# Fitting a minibinder to the LeuA allosteric domain

A phenylalanine sits midway along an exposed beta strand, offering a partner both an aromatic ring and backbone hydrogen bonds. It belongs to our target, a Mycobacteriales protein containing the allosteric (dimerisation) domain of 2-isopropylmalate synthase LeuA.

Target sequence: MHSSTTIPPRTDPFTDRFGVPLPRGLREEAGEMSWTSFCQTYERHAGSLRLGQWSENDGIYQATLAIGERIESSTAAACGPMAALTAMLSERGIRMETLSFHQLRDGDQTFTFVRGTNGASTAWAMGRAHDAIASSLRAVTACANRLAC

Starting minibinder, 73 residues: MIREKDSVEITENGDLTVYFEDPYRYYSKEQLEEIEREVKKLLRKLMKERPDLRSLHDDLQFLFRRFRRRLRR

Here is the predicted structure of the unmutated complex.
């Protein structure tokens, strides 16, 4: 070793990268995980649910949902986009209810963190996109996949 | 009104935190109604400068309505 040991920083990878803290529960759970590991843990879409096309017209939302090998069109009337996706998932037996919501912008990207429940467990998830709506929907989708595991 | 461990924060650059460890355990229906009213007031002011936050306003209304509905059961 060519240098003495230094005390490593005790900040989470998001705080190190963006200079603002993660929500307390997520910060405690993630610990000192690398940014790459953080994204693979919280942002990934490894589960069976994928969200495809999304559109809105006057409070009526349309989406393409892939659930395993099935691809389905869904329509919902709702007060907002997360409410719409929640309803679409509920119609298909996929329970995801948002308990916590955190959204911030960094340059051209919007990051959304949700903590959700299916009634039996809780999970954190992250989504990002240029668009705030897409960021939120990606977070909800990722959370639903994590809750299914 | 809000527990030390929970957060509802809106910054000048439009960053938002709504964090509840367990809203159904620690808050009454009346307390959640008051928090929702305060959040709506702040978001209305912010939306005058940031109209792109309309969808966030709509989704936060949904979140608080769900909390209140759960407490009735």
């Amino acid at each position: 070793m060519h240098s003495s040991t230094t005390i490593p920083p005790r900040t989470d990878p998001f705080t190190d990268r963006f200079g603002v803290p993660l929500p307390r529960g997520l910060r405690e759970e993630a610990g000192e995980m690398s940014w790459t590991s953080f994204c693979q843990t919280y942002e990934r879409h490894a589960g069976s649910l994928r969200l495809g096309q999304w559109s809105e017209n006057d409070g009526i939302y349309q989406a393409t949902l892939a659930i395993g090998e099935r691809i389905e069109s869904s329509t919902a009337a709702a007060c907002g986009p997360m409410a719409a996706l929640t309803a679409m998932l509920s119609e298909r037996g996929i329970r995801m209810e948002t308990l916590s919501f955190h959204q911030l912008r960094d340059g051209d990207q919007t990051f959304t963190f949700v903590r959700g429940t299916n009634g039996a467990s809780t999970a954190w998830a992250m989504g990002r996109a240029h668009d705030a709506i897409a960021s939120s929907l990606r977070a909800v989708t990722a959370c639903a996949n994590r809750l299914a595991c | 009104m809000i527990r030390e461990k929970d957060s509802v924060e809106i910054t000048e650059n439009g960053d938002l935190t709504v964090y509840f460890e367990d809203p159904y355990r620690y808050y009454s229906k009346e307390q959640l109604e008051e928090i929702e009213r305060e959040v709506k007031k702040l978001l209305r002011k912010l939306m005058k400068e940031r109209p792109d936050l309309r969808s966030l306003h709509d989704d936060l209304q949904f979140l608080f309505r769900r909390f209140r509905r759960r407490l009735r059961r």

The binder's second strand pairs with the target strand at that phenylalanine, Phe101, and at Gln103. Its second helix lies alongside, reaching from target Pro81 to Glu97.

Every structure and outcome here comes from computational prediction, with nothing measured. Each design edits the parent sequence, meaning the best one so far, and edits always refer to binder residues.

## The paired strand and its neighbours

The first design combines Leu16Ile, Val18Ile and Tyr19Asp, which together greatly boost predicted affinity. Both isoleucines, beta-branched residues well suited to strands, preserve the backbone pairing. Binder Asp19 trades the tyrosine's contact with target Trp124 for a hydrogen bond to Ser100, while binder Leu53 settles against target Ala132 and Ile133. No single edit can take the credit, and all three carry forward.

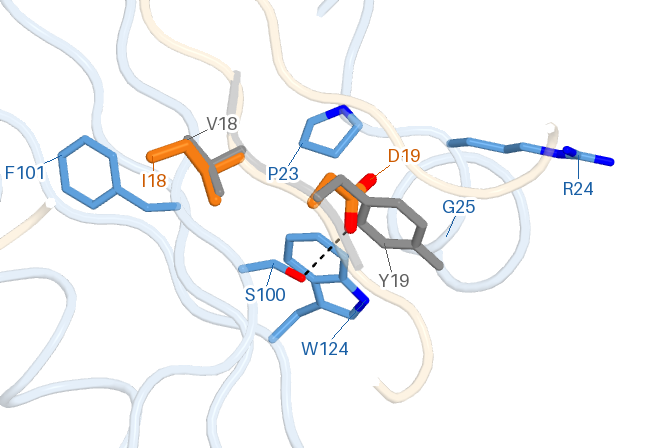
Tyr19Asp and Val18Ile near target Ser100, Phe101 and Trp124, with old side chains gray, new ones orange and target residues blue. Each close-up shows one of several predicted models, with close polar atoms joined by dashes; the discussion ignores those that don't recur across predictions.

Against this new parent sequence, Tyr24His is predicted to be far weaker. The loop tyrosine only grazes target Glu97 and Leu99, yet with histidine the binder cannot be placed reliably. Such light contacts don't explain the loss, though the tyrosine may support the binder's own fold.

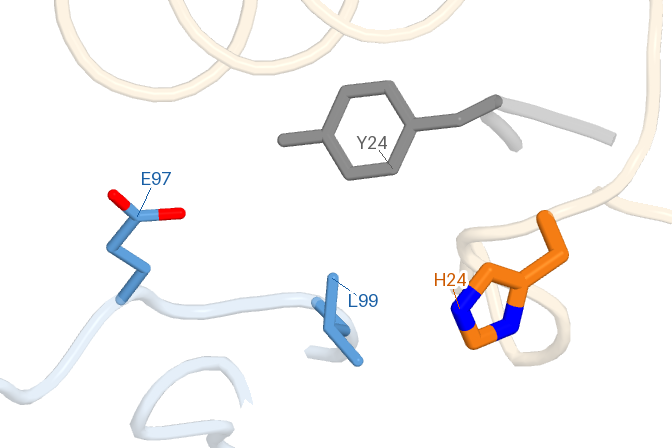
Tyr24His, overlaid on the parent's pose, beside target Glu97 and Leu99.

With Ile18Pro, Asp19Met and Asp59Ser, modelled binding is much weaker, and no dependable arrangement emerges. Proline lacks the backbone NH used in strand pairing, and methionine cannot reproduce the hydrogen bond to target Ser100. Serine may also be too short to replace binder Asp59, which bonds to the backbone of target Met82 and Ala83 at the start of a helix. Any of these could be responsible.

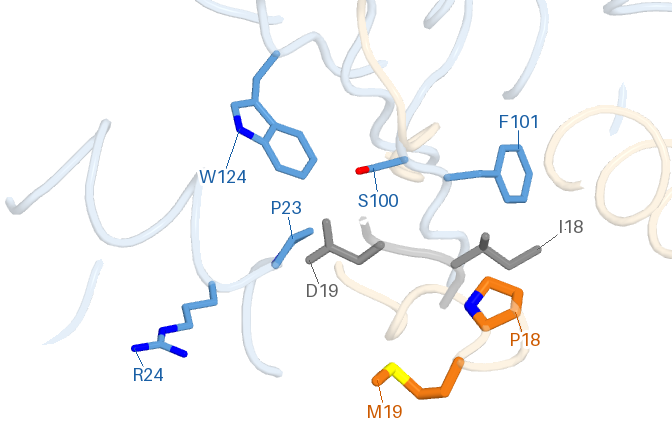
Asp19Met and Ile18Pro, overlaid on the parent's pose, near target Ser100, Phe101 and Trp124.

The prediction for Asp15Glu, Asp19Asn, Glu21Phe and Leu60Thr puts affinity sharply down, with the binder's position uncertain. Two negative charges disappear near target Arg115, a leucine touching target Phe101 becomes polar, and the side chain that bonds to target Arg105 lengthens. Their effects cannot be separated.

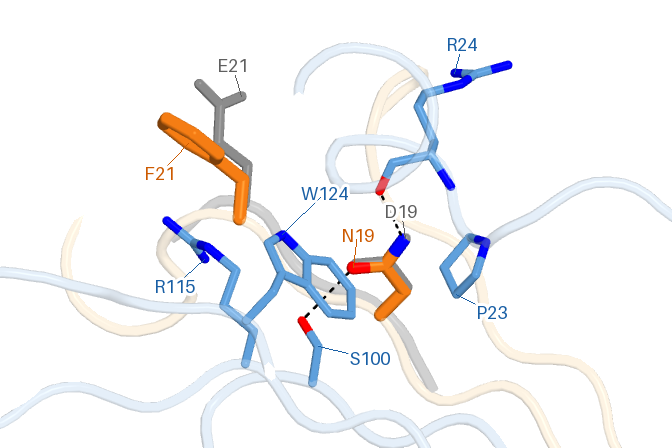
Asp19Asn and Glu21Phe near target Ser100, Arg115 and Trp124.

There is reason to expect that Phe20Glu, Ser55Tyr and Leu63Gln make binding much weaker, and again no clear complex forms. In the parent sequence, Phe20 bonds through its backbone to target Ser100 and Arg115, and Leu63 rests on target Thr98. Polar replacements may unsettle both spots, while tyrosine may crowd target Pro81.

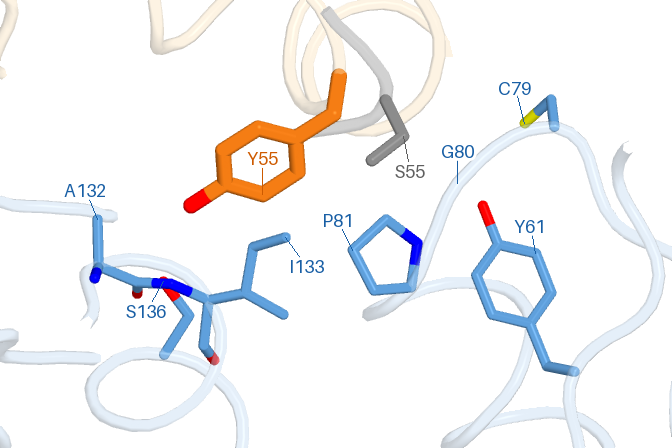
Ser55Tyr among target Cys79, Gly80, Pro81 and Ile133.

## The helix face

Carrying Asp19Leu, Asp58Val and Arg66Met, the next design is predicted to bind far less strongly, and in a different orientation. Binder Val58 now meets target Phe101, but position 19 loses its hydrogen bond to target Ser100 and position 66 its salt bridge to target Glu97. Those polar pairs plausibly help hold the binder in register.

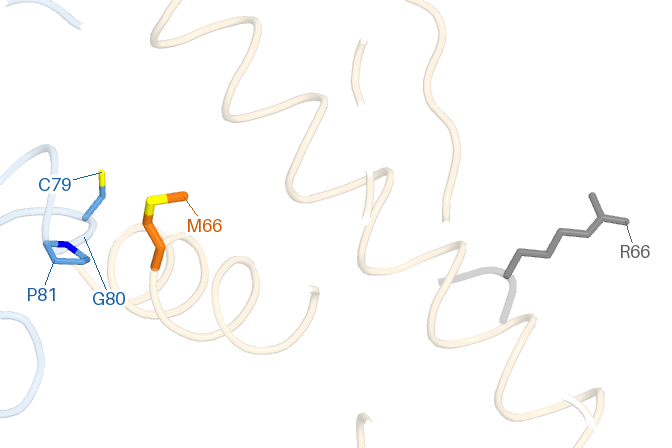
Arg66Met near target Cys79, Gly80 and Pro81, with the parent binder overlaid on the new pose.

Leu56Phe alone severely compromises predicted affinity. The leucine nestles against target Met82 and Ala132, whereas the ring leans on target Phe101. Binder Leu60 loses its own contact there, and binder Leu53 leaves target Ala132 and Ile133. Despite new contacts with target Pro81 and Ala83, the extra bulk appears to disrupt the fit.

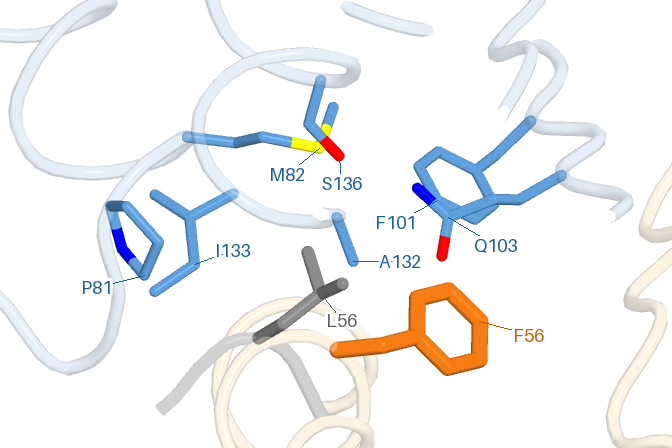
Leu56Phe among target Met82, Phe101, Ala132 and Ile133.

Compared with the parent sequence, Asp58Pro, Leu60Phe and Arg70Ala give far weaker computed binding. The binder shifts, Phe60 fails to keep the contact with target Phe101, and Ala70 cannot form a salt bridge to target Glu97. A proline within the helix may add distortion.

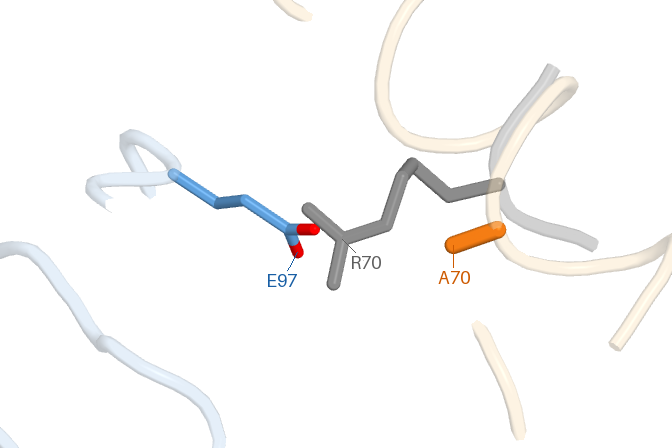
Arg70Ala beside target Glu97, with the parent binder overlaid on the shifted pose.

## Around target Phe101, His102 and Arg115

For Asn13Gly, Thr17Ser, Asp22Glu and Gln61Ala, predicted binding is stronger than the parent's. Binder Ser17 keeps the hydrogen bond to target His102 with less packing, and the other three have no lasting target contact. The contacts at these positions don't explain the gain, but all four edits join the parent sequence.

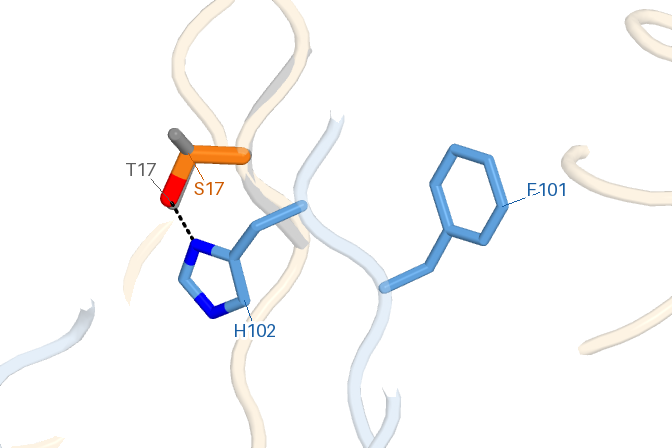
Thr17Ser beside target Phe101 and His102.

With Ile18Leu, Asp19Asn, Phe20Leu and Arg70Glu, expected affinity goes steeply down. Strand pairing at position 18 survives, but where the parent's Asp19 now bonds to both target Ser100 and His102, asparagine keeps only Ser100. The binder's loop loses its backbone bonds to target Arg115. Glu70 also swaps attraction to target Glu97 for likely repulsion.

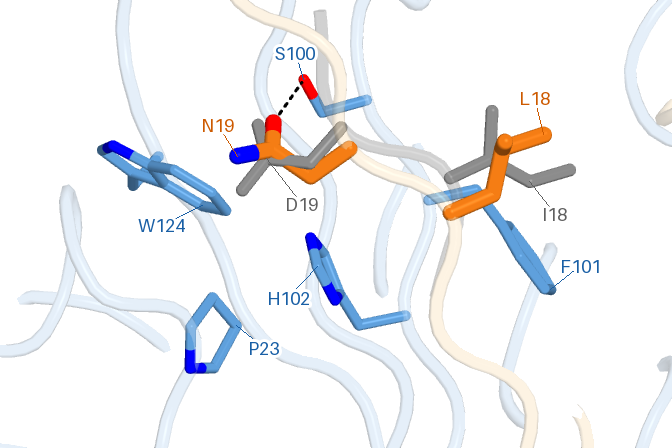
Asp19Asn and Ile18Leu along target Ser100, Phe101 and His102.

Leu60Val can be expected to make binding stronger. The shorter side chain gives up steady contact with target Phe101, and the interface adjusts around it. Binder Asp19 and Glu21 gain salt bridges to target Arg115, and binder Ser55 meets target Pro81, although some loop backbone bonds and a contact with target Ala132 disappear. Less bulk may let the binder seat more favorably. Val60 carries forward.

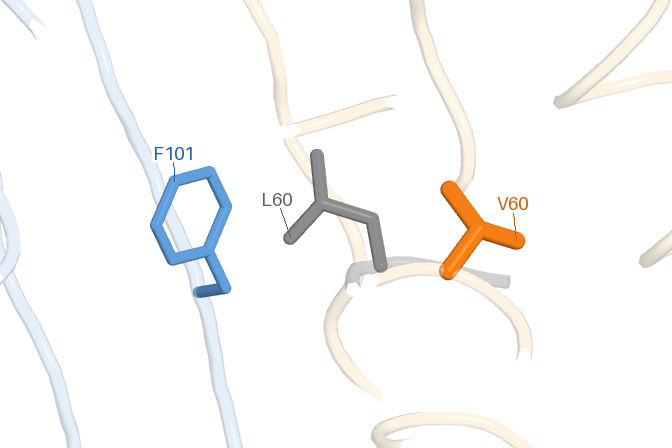
Leu60Val beside target Phe101.

## Helix positions away from the target

The Arg68Leu design is modelled as binding far less strongly than the parent sequence, with no trustworthy placement. Arg68 has no regular partner on the target, so contacts offer no explanation. Its charge may matter within the binder.

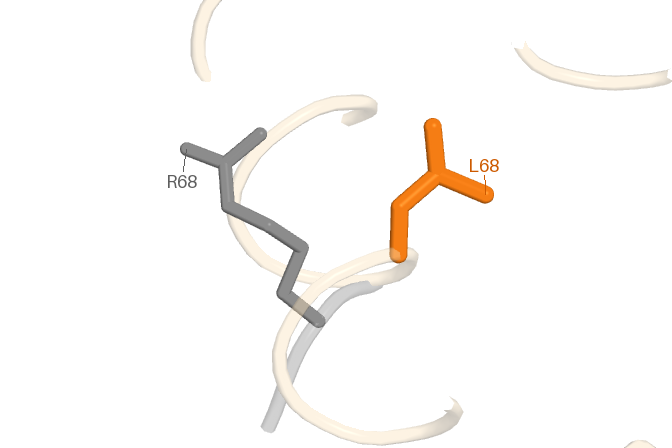
Arg68Leu, with no target residue close enough to draw.

Met47Glu, in the first helix, greatly reduces predicted affinity. Neither side chain holds on to the target, yet binder Asp19 loses its links to target His102 and Arg115, even as some hydrophobic contacts appear elsewhere. A charge here may disturb the fold that positions the strand.

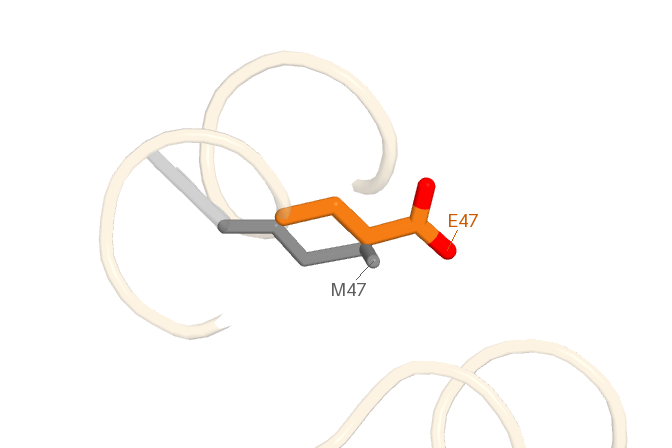
Met47Glu, with no target residue within drawing range.

## The rim at target Arg105

Set against the parent sequence, Asp15Asn is predicted to be much weaker. Asparagine retains both the contact with target Leu104 and the hydrogen bond to the backbone of Arg105. Farther along, however, binder Asp19 and Glu21 lose their salt bridges to target Arg115. The negative charge may help align the strand on this arginine-bearing surface.

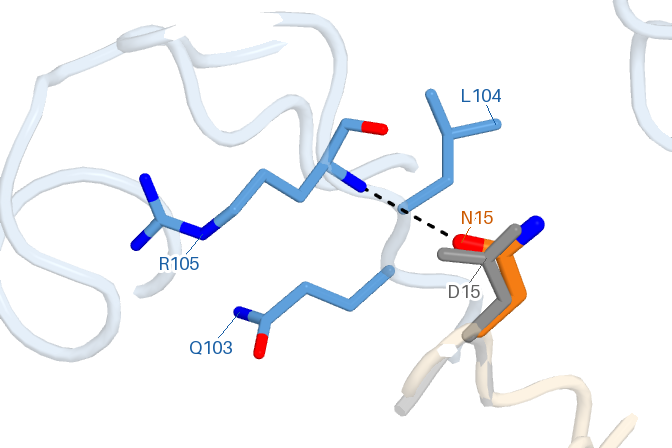
Asp15Asn beside target Gln103, Leu104 and Arg105.

For Arg50Tyr, computed binding is on par with the parent's. Tyrosine still lies against target Arg105 and removes a close pairing of positive charges, which suggests that the repulsion costs little. The parent sequence keeps Arg50.

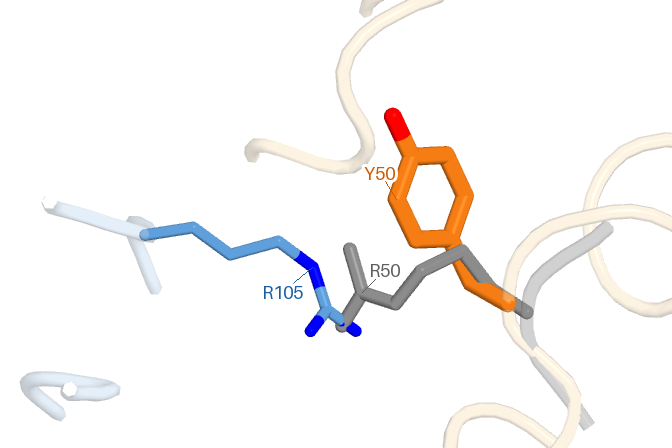
Arg50Tyr beside target Arg105.

Gly14Tyr, Asp15Tyr, Arg50Ala and Phe67Met send predicted affinity far down. Binder Tyr14 adds packing and a backbone bond with target Arg105, but Tyr15 loses the aspartate's charge and hydrogen bond. Ala50 lets go of target Arg105, Met67 of target Leu99, and binder Asp19 loses its bonds to target His102 and Arg115. Extending the strand pairing apparently cannot offset these losses.

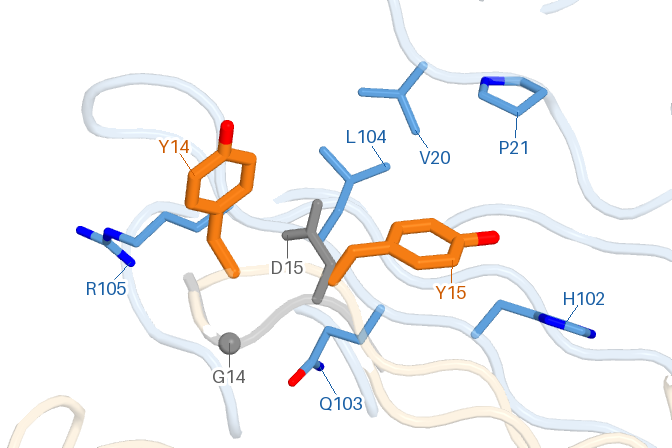
Asp15Tyr and Gly14Tyr near target Gln103, Leu104 and Arg105.

## The whole interface

The best design is the one produced by Leu60Val, which also carries Asn13Gly, Leu16Ile, Thr17Ser, Val18Ile, Tyr19Asp, Asp22Glu and Gln61Ala. Its interface is confidently modelled, and its predicted binding is far stronger than the starting design's.

Final sequence: MIREKDSVEITEGGDISIDFEEPYRYYSKEQLEEIEREVKKLLRKLMKERPDLRSLHDDVAFLFRRFRRRLRR

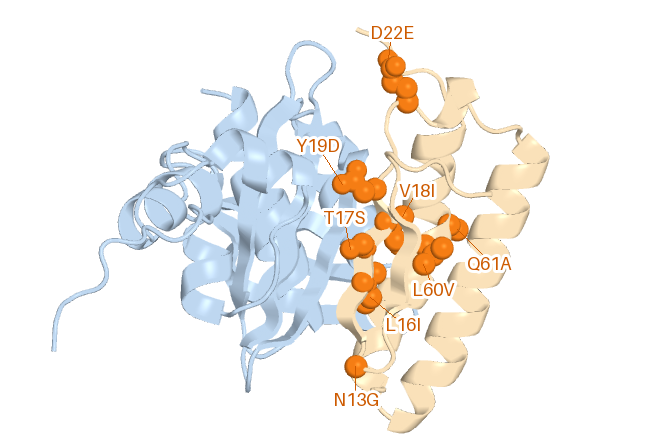
The final complex, with the target pale blue, the binder pale orange and side chains that differ from the start as orange spheres.

The predictions favor a binder strand that pairs with target Phe101 and Gln103, here through Ile18 and Ile16, with a small hydroxyl side chain at 17 for target His102. They also favor acids along this stretch: Asp15 near target Arg105, Asp19 serving target Ser100, His102 and Arg115, and Glu21 sharing that last arginine.

On the binder's helix, the favored arrangement has leucine at 56 and compact valine at 60, with Asp59 capping the target helix at Met82 and Ala83. Hydrophobic Phe62, Leu63 and Phe67 cover target Ala83, Thr98 and Leu99 respectively, and binder Arg66 pairs with target Glu97.

The predictions argue against phenylalanine at binder position 56 and against neutralizing Asp15. Less directly, since those edits come in groups, they discourage replacing Asp19 or putting proline in the strand or helix. They also favor keeping binder Tyr24, Met47 and Arg68, where a single edit is costly despite little or no contact with the target.